Mutations in a minibinder against a bacterial OsmC family protein

The target was a bacterial OsmC family protein with the sequence: MSTSLRTYETHARTTPVFGRVLVSSRNHHIVVDGPVGNGCPGEALTPPEIFLGAVASCGAELISVIARDEKVPLGGVEVTVTGSVDRSRQPRTDVTLFNSVHVDITLSGTDGAKAAALVEGFKRR

The starting minibinder had the sequence: GKAFVVSLKADPKTMEKIYEAFERMMEKAANGSGEEQAEAADYFENFPQEMERMMPIVGLREVQ

This is the structural model for those sequences.
């Protein structure tokens, strides 16, 4: 891959509603929230869910690109990412980290051999 | 039509390796040569993929 530098910038700001945060990059916007148990509205994705969403969307997009580029039949891709946190077994005390992550990639409109090959291609690319 | 699920999993030992790789790239970004800093920048730009790359495939199943 070429090593030319690309810079990504994201901005987050609080709102008058406790826990509701507006996040932006370029001219795109999303709302990020927290759990009701912390006094947050509970009406938008939380920071860990946004992170897992980045993992899921990266997988879905790149697999679709590989299938298009290699002319592999593919009807759709769905990705489910589950992250588990055990607060009693954190590897660090200054930040909460996932203890495990599980990813299910569902590939429709193809066969099992092609599905496995697409995921292997994704992992190498 | 039919669909297939490919499963990847990072158990706690795999998560430790992912975090260790991340930490090595942070060190390269902060203190490395120009080449090492460029390597680290590329790693962080692609971190979701780099994380998944380290996760073994643990299953393939047909659904529906």
């Amino acid at each position: 891959m070429s090593t030319s530098l690309r810079t990504y910038e994201t901005h987050a700001r609080t709102t008058p509603v406790f826990g509701r945060v507006l996040v932006s990059s370029r001219n795109h916007h999303i709302v990020v929230d927290g759990p009701v148990g912390n006094g947050c509205p509970g009406e938008a994705l939380t920071p860990p869910e946004i992170f897992l969403g980045a993992v899921a969307s990266c997988g879905a997009e790149l697999i679709s690109v590989i299938a298009r580029d290699e002319k592999v039949p593919l009807g759709g891709v769905e990705v489910t990412v589950t992250g588990s946190v055990d607060r009693s077994r954190q590897p660090r005390t200054d930040v909460t980290l996932f203890n495990s992550v599980h990813v299910d990639i569902t590939l429709s409109g193809t066969d099992g051999a092609k599905a496995a090959a697409l995921v292997e291609g994704f992992k190498r690319r | 039509g039919k669909a297939f699920v490919v499963s990847l999993k990072a158990d706690p030992k795999t998560m430790e390796k992912i975090y260790e790789a991340f930490e090595r790239m942070m060190e390269k970004a902060a203190n490395g040569s120009g080449e090492e800093q460029a390597e680290a920048a590329d790693y962080f730009e692609n971190f979701p993929q780099e994380m998944e790359r380290m996760m073994p495939i643990v299953g393939l199943r047909e659904v529906q």

Every structure and binding outcome described here was predicted by computation rather than measured.

1. The P48→G variant showed essentially unchanged predicted binding, and the starting design remained the current lead. In the binder's second helix, proline had rested against target A54 and C58, whereas glycine only grazed C58. A hydrogen bond from the binder's R53 backbone to target K123 also disappeared, suggesting that these contacts were dispensable.

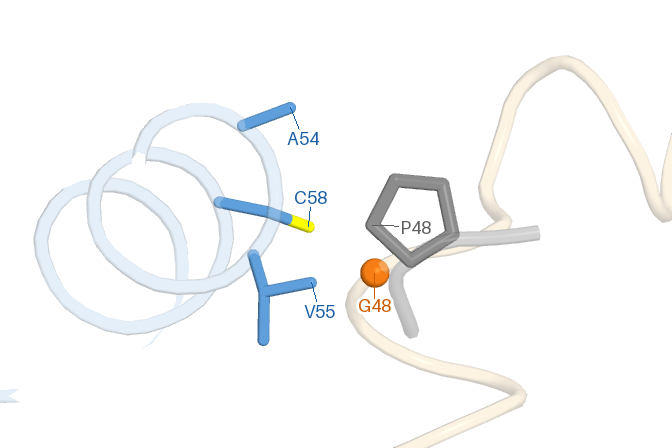
P48→G beside target A54, V55 and C58, with the old side chain in gray, the new in orange and target residues in blue. Here and below, any dashes link polar atoms that lie close in one sampled model; the text follows the consensus of the predictions, so the two can differ.

2. S7→I: predicted binding deteriorated relative to the current lead. Serine, on the binder's first strand, had hydrogen-bonded to target D104. Isoleucine has no hydroxyl and only brushed target H102, V103 and D104, so a polar contact was probably lost with little packing in return.

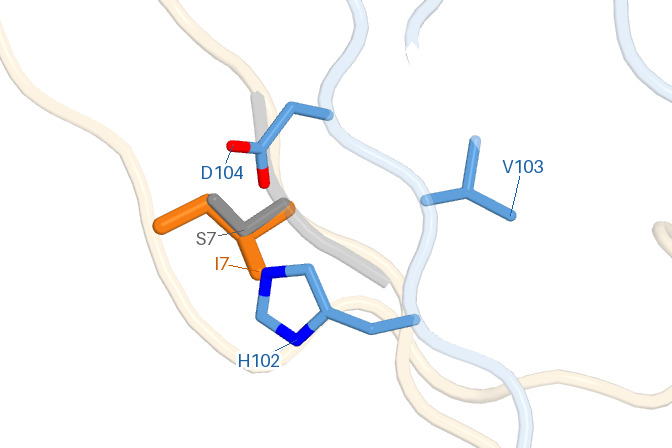
S7→I with target H102, V103 and D104.

3. Incorporating V6→W + A10→L was predicted to reduce affinity sharply. Both original strand residues had formed backbone hydrogen bonds, V6 with target I105 and A10 with target V101. The variant could not be placed reliably on the target, so its contacts offered no explanation.

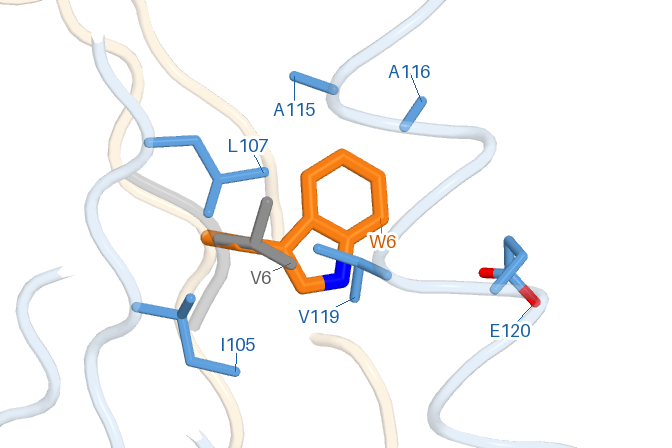
V6→W with target I105, A115, A116 and V119.

4. With L8→N + A41→W, computed affinity worsened. N8 kept the backbone pairing with target V103 but exchanged leucine's packing for hydrogen bonds to target V103 and K123. Binder R53 and I57 each lost a contact with K123. Binder position 41 made no lasting target contact in either form, making N8 the likelier cause, although this design did not isolate it.

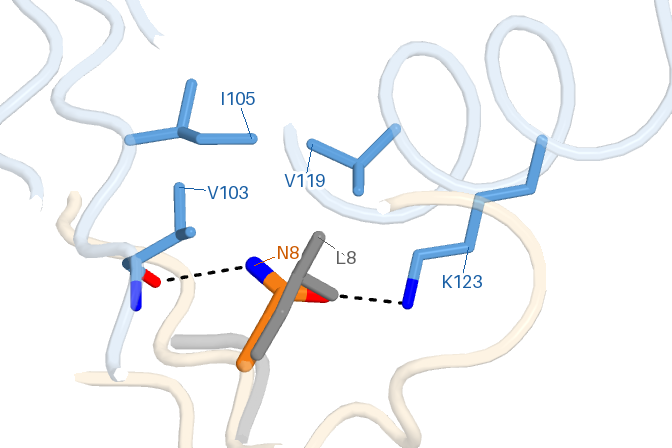
L8→N with target V103, I105, V119 and K123.

5. The V6→W variant showed little change in predicted binding and was not retained. Tryptophan preserved the backbone pairing with target I105 and the packing against A115 and V119, and also reached A116. Binder I57, however, lost contact with target V119 and E120. This tolerance pointed to A10→L, alone or in combination, as the problem in design 3.

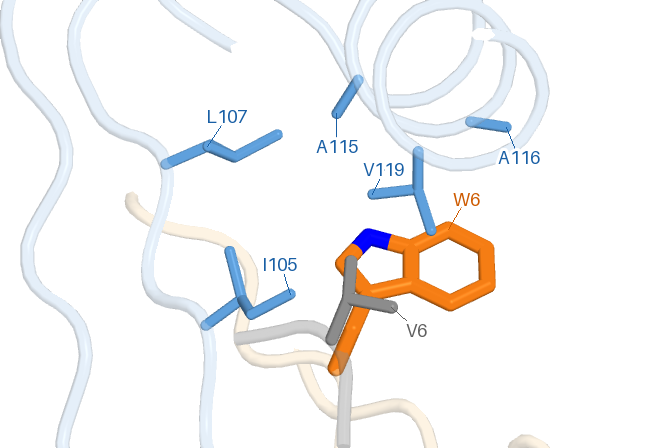
V6→W with target I105, L107, A115, A116 and V119.

6. A3→P + F47→A: modelled binding held steady, and the current lead stood. Proline weakened the strand's contact with target S108, while removing the ring at binder position 47 ended its packing against target F51. Binder P48 gained contact with target V55. Neither diminished contact appeared essential.

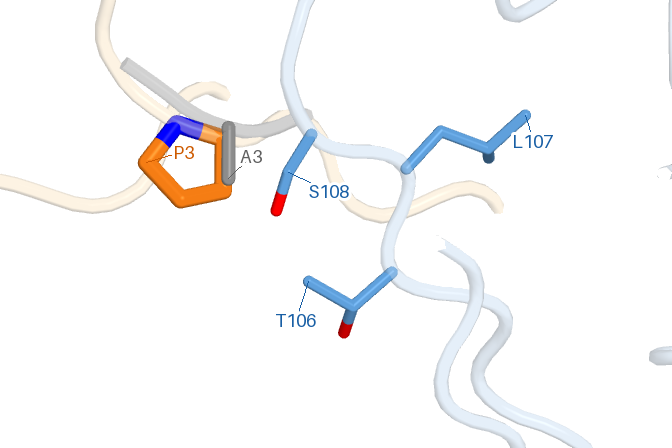
A3→P with target T106, L107 and S108.

7. Incorporating K2→N left expected affinity about the same, and the mutation was not kept. Lysine, in the binder's N-terminal loop, had only skimmed target S108 and G109. N2 formed a backbone hydrogen bond with G109, possibly offset by the loss of the bond from the binder's R53 backbone to target K123.

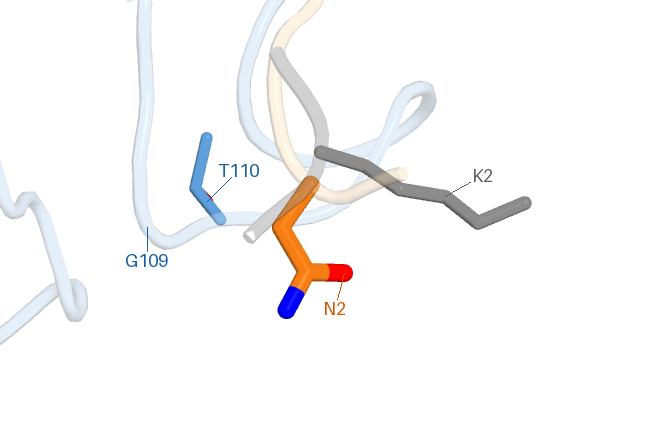
K2→N with target G109 and T110.

8. With A10→Y, predicted affinity worsened greatly. Alanine had paired with the backbone of target V101, but no dependable bound arrangement emerged for the tyrosine variant. Together with design 3, this suggested that this end of the binder strand had little room for a bulky side chain.

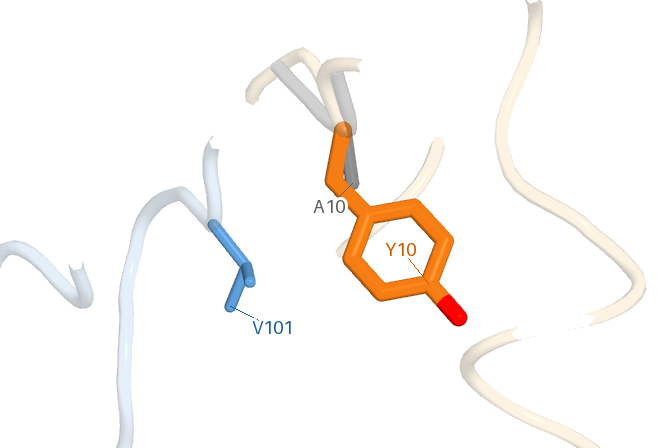
A10→Y with target V101.

9. The Q49→H variant showed improved predicted binding and became the current lead. Glutamine, in the second helix, had lain against target L62 and F122 and hydrogen-bonded to the R125 backbone. Histidine kept that packing, extended it to target C58 and R125, and bonded to the F122 backbone instead. Its flat ring probably offered a broader packing surface while still satisfying a polar partner.

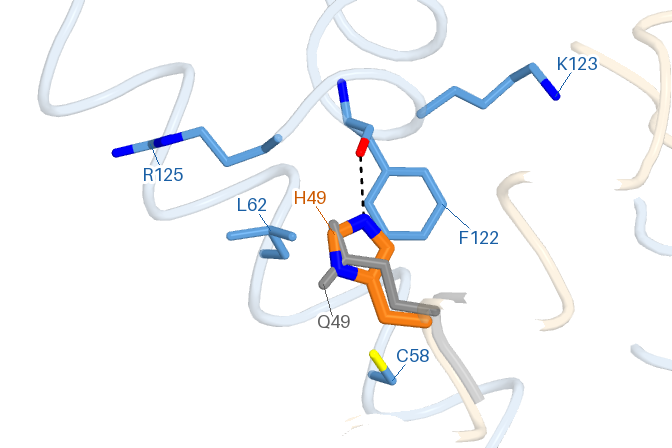
Q49→H with target C58, L62, F122 and R125.

10. F4→V: computed binding held level with the current lead, which was kept. Valine maintained the backbone pairing with target L107 and the contacts with D111 and G112, and added A115. Binder A3 lost its packing on target S108, while small gains appeared elsewhere. An aromatic ring seemed unnecessary at this strand position.

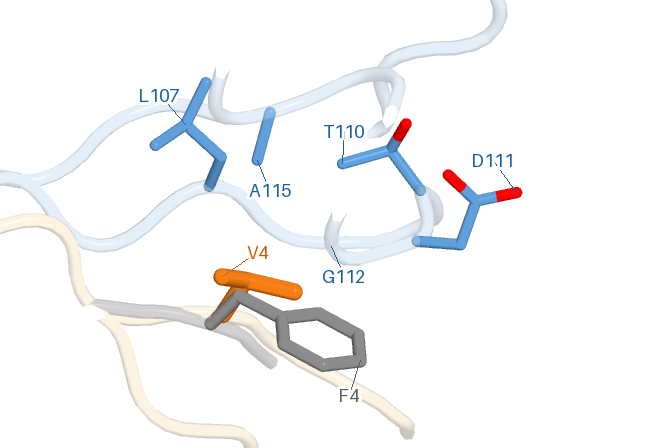
F4→V with target L107, D111, G112 and A115.

11. Incorporating P12→E + E52→Y was predicted to boost affinity, and both mutations entered the current lead. In the first helix, proline had scarcely reached target N99, whereas E12 packed against it and formed a salt bridge with target R89. In the second helix, Y52 kept glutamate's contacts with target V55 and F122, added G59 and V103, and hydrogen-bonded to the V55 backbone. Binder L8 also gained packing against target I105 and K123, although a few other contacts were lost. Tyrosine plausibly suited this largely nonpolar surface better than a carboxylate, but the two mutations' contributions were not separated.

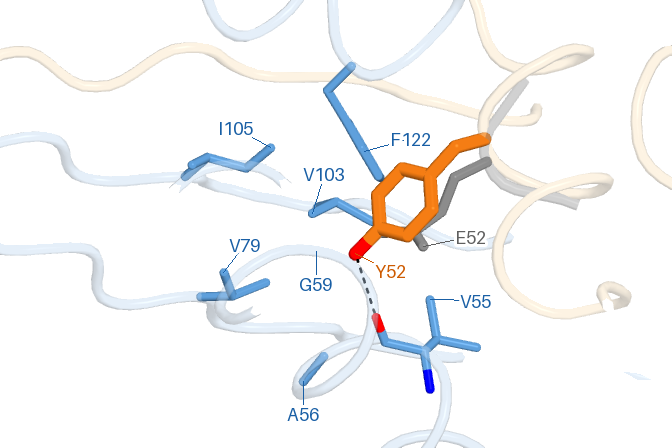
E52→Y with target V55, G59, V103 and F122.

12. With K2→H + E16→L, modelled affinity improved, and the pair was carried forward. H2, like lysine, touched the target only lightly. In the first helix, E16 had lacked a stable partner, whereas L16 lay against target R92, as binder Y19 now did too. Packing along the arginine's aliphatic stretch may have helped, though neither mutation was tested alone. The gain came despite the loss of the salt bridge between binder E12 and target R89.

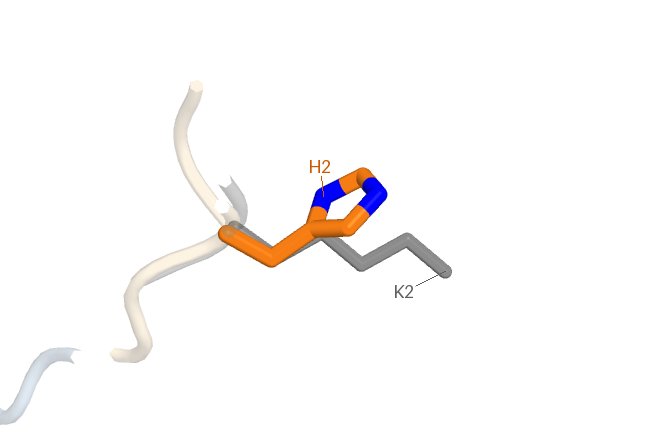
K2→H, with no target residue near enough to be drawn.

13. The L8→N variant showed reduced predicted binding relative to the current lead. Leucine had nestled against target V103, I105 and K123. Asparagine kept the strand pairing and added hydrogen bonds to K123 and the V103 backbone, but gave up that packing, and binder I57 again lost contact with K123. The new bonds apparently could not replace nonpolar burial, supporting the interpretation of design 4.

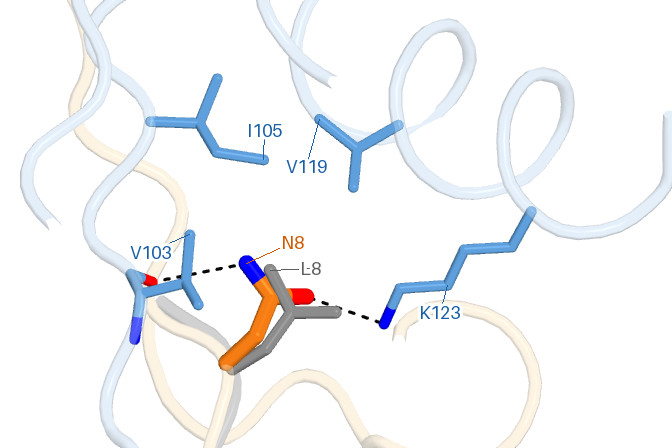
L8→N with target V103, I105, V119 and K123.

14. H49→I + Y52→W: predicted binding deteriorated severely against the current lead. I49 touched target C58 and L62 but lost histidine's packing on F122 and R125 and its hydrogen bond. W52 kept tyrosine's contacts and also reached target V79 and I105, while binder P48 lost its packing on target A54 and V55. The missing histidine, crowding by the larger ring, or both could have been responsible.

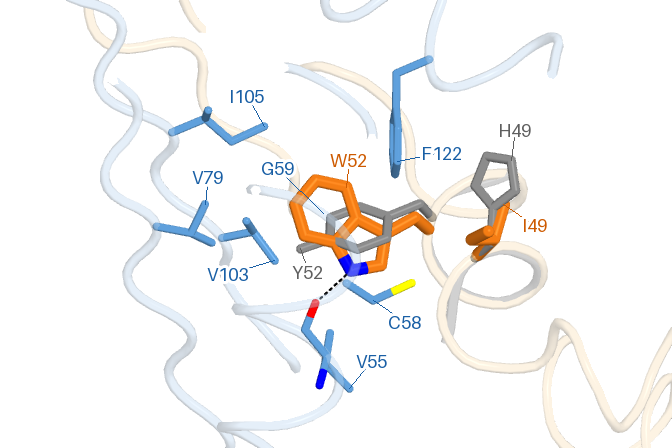
H49→I + Y52→W with target V55, C58, V79, I105 and F122.

15. Incorporating M55→Q was predicted to reduce affinity greatly. Methionine, in the loop after the binder's second helix, had packed against target V101 and V103. Glutamine retained the backbone hydrogen bond to target K123 but lost both valine contacts. Since the side chains are similar in length, the polar amide was probably a poor match for this hydrophobic patch.

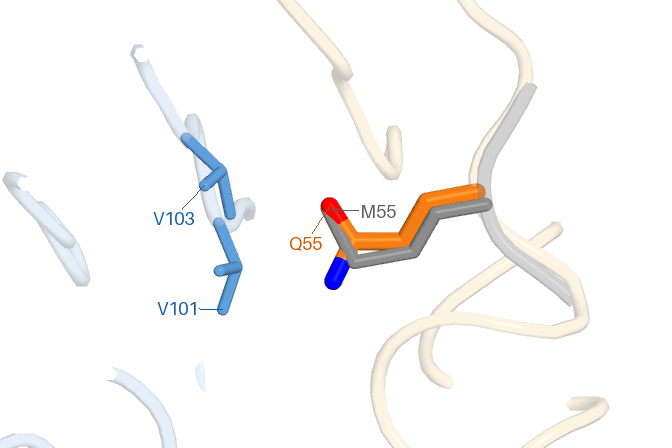
M55→Q with target V101 and V103.

16. With Y52→M, expected affinity was roughly maintained, and the current lead kept its tyrosine. Methionine packed against target V55, C58 and F122, without the hydrogen bond to V55 or the contacts with G59 and V103. Nonpolar packing therefore seemed to matter more here than the ring or its hydroxyl.

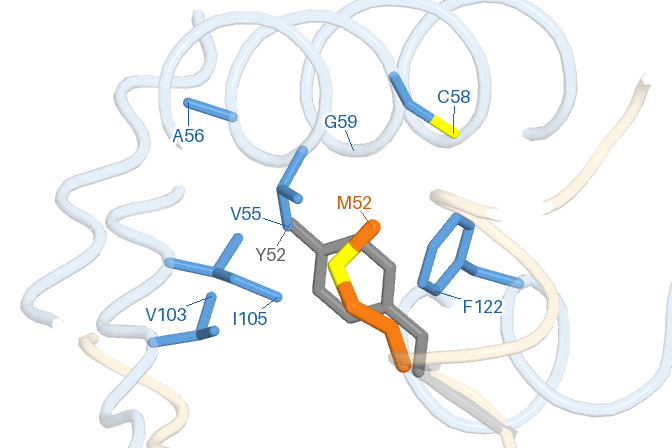
Y52→M with target V55, C58, G59, V103 and F122.

The best design overall was design 12, which carried K2→H + P12→E + E16→L + Q49→H + E52→Y. It was predicted to bind far better than the starting design, with a confidently modelled interface. Its sequence was: GHAFVVSLKADEKTMLKIYEAFERMMEKAANGSGEEQAEAADYFENFPHEMYRMMPIVGLREVQ

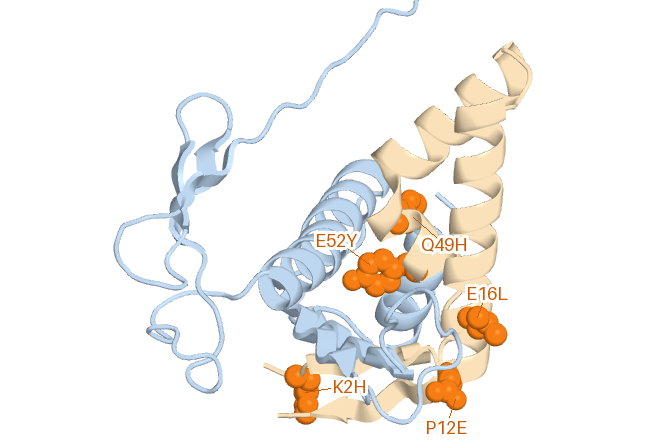
The whole final complex, with the target in pale blue, the binder in pale orange and side chains differing from the start as orange spheres.

Overall, the predictions favored a binder strand paired through the backbones of positions 4, 6, 8 and 10 with target L107, I105, V103 and V101. Along it, they preferred serine at 7 for hydrogen bonding to target D104, hydrophobic leucine at 8 and small alanine at 10. Beyond the strand, they favored histidine at 49 against target L62 and F122, tyrosine or methionine at 52 against target V55 and F122, and methionine at 55 over target V101 and V103. Binder E12 and L16, beside target N99 and R92, had support only from paired mutations, while binder positions 2, 3, 4, 6, 47 and 48 tolerated the replacements tried. The changes to avoid, according to the predictions, were isoleucine at 7, bulk at 10, polar amides at 8 or 55, and the combination H49→I + Y52→W.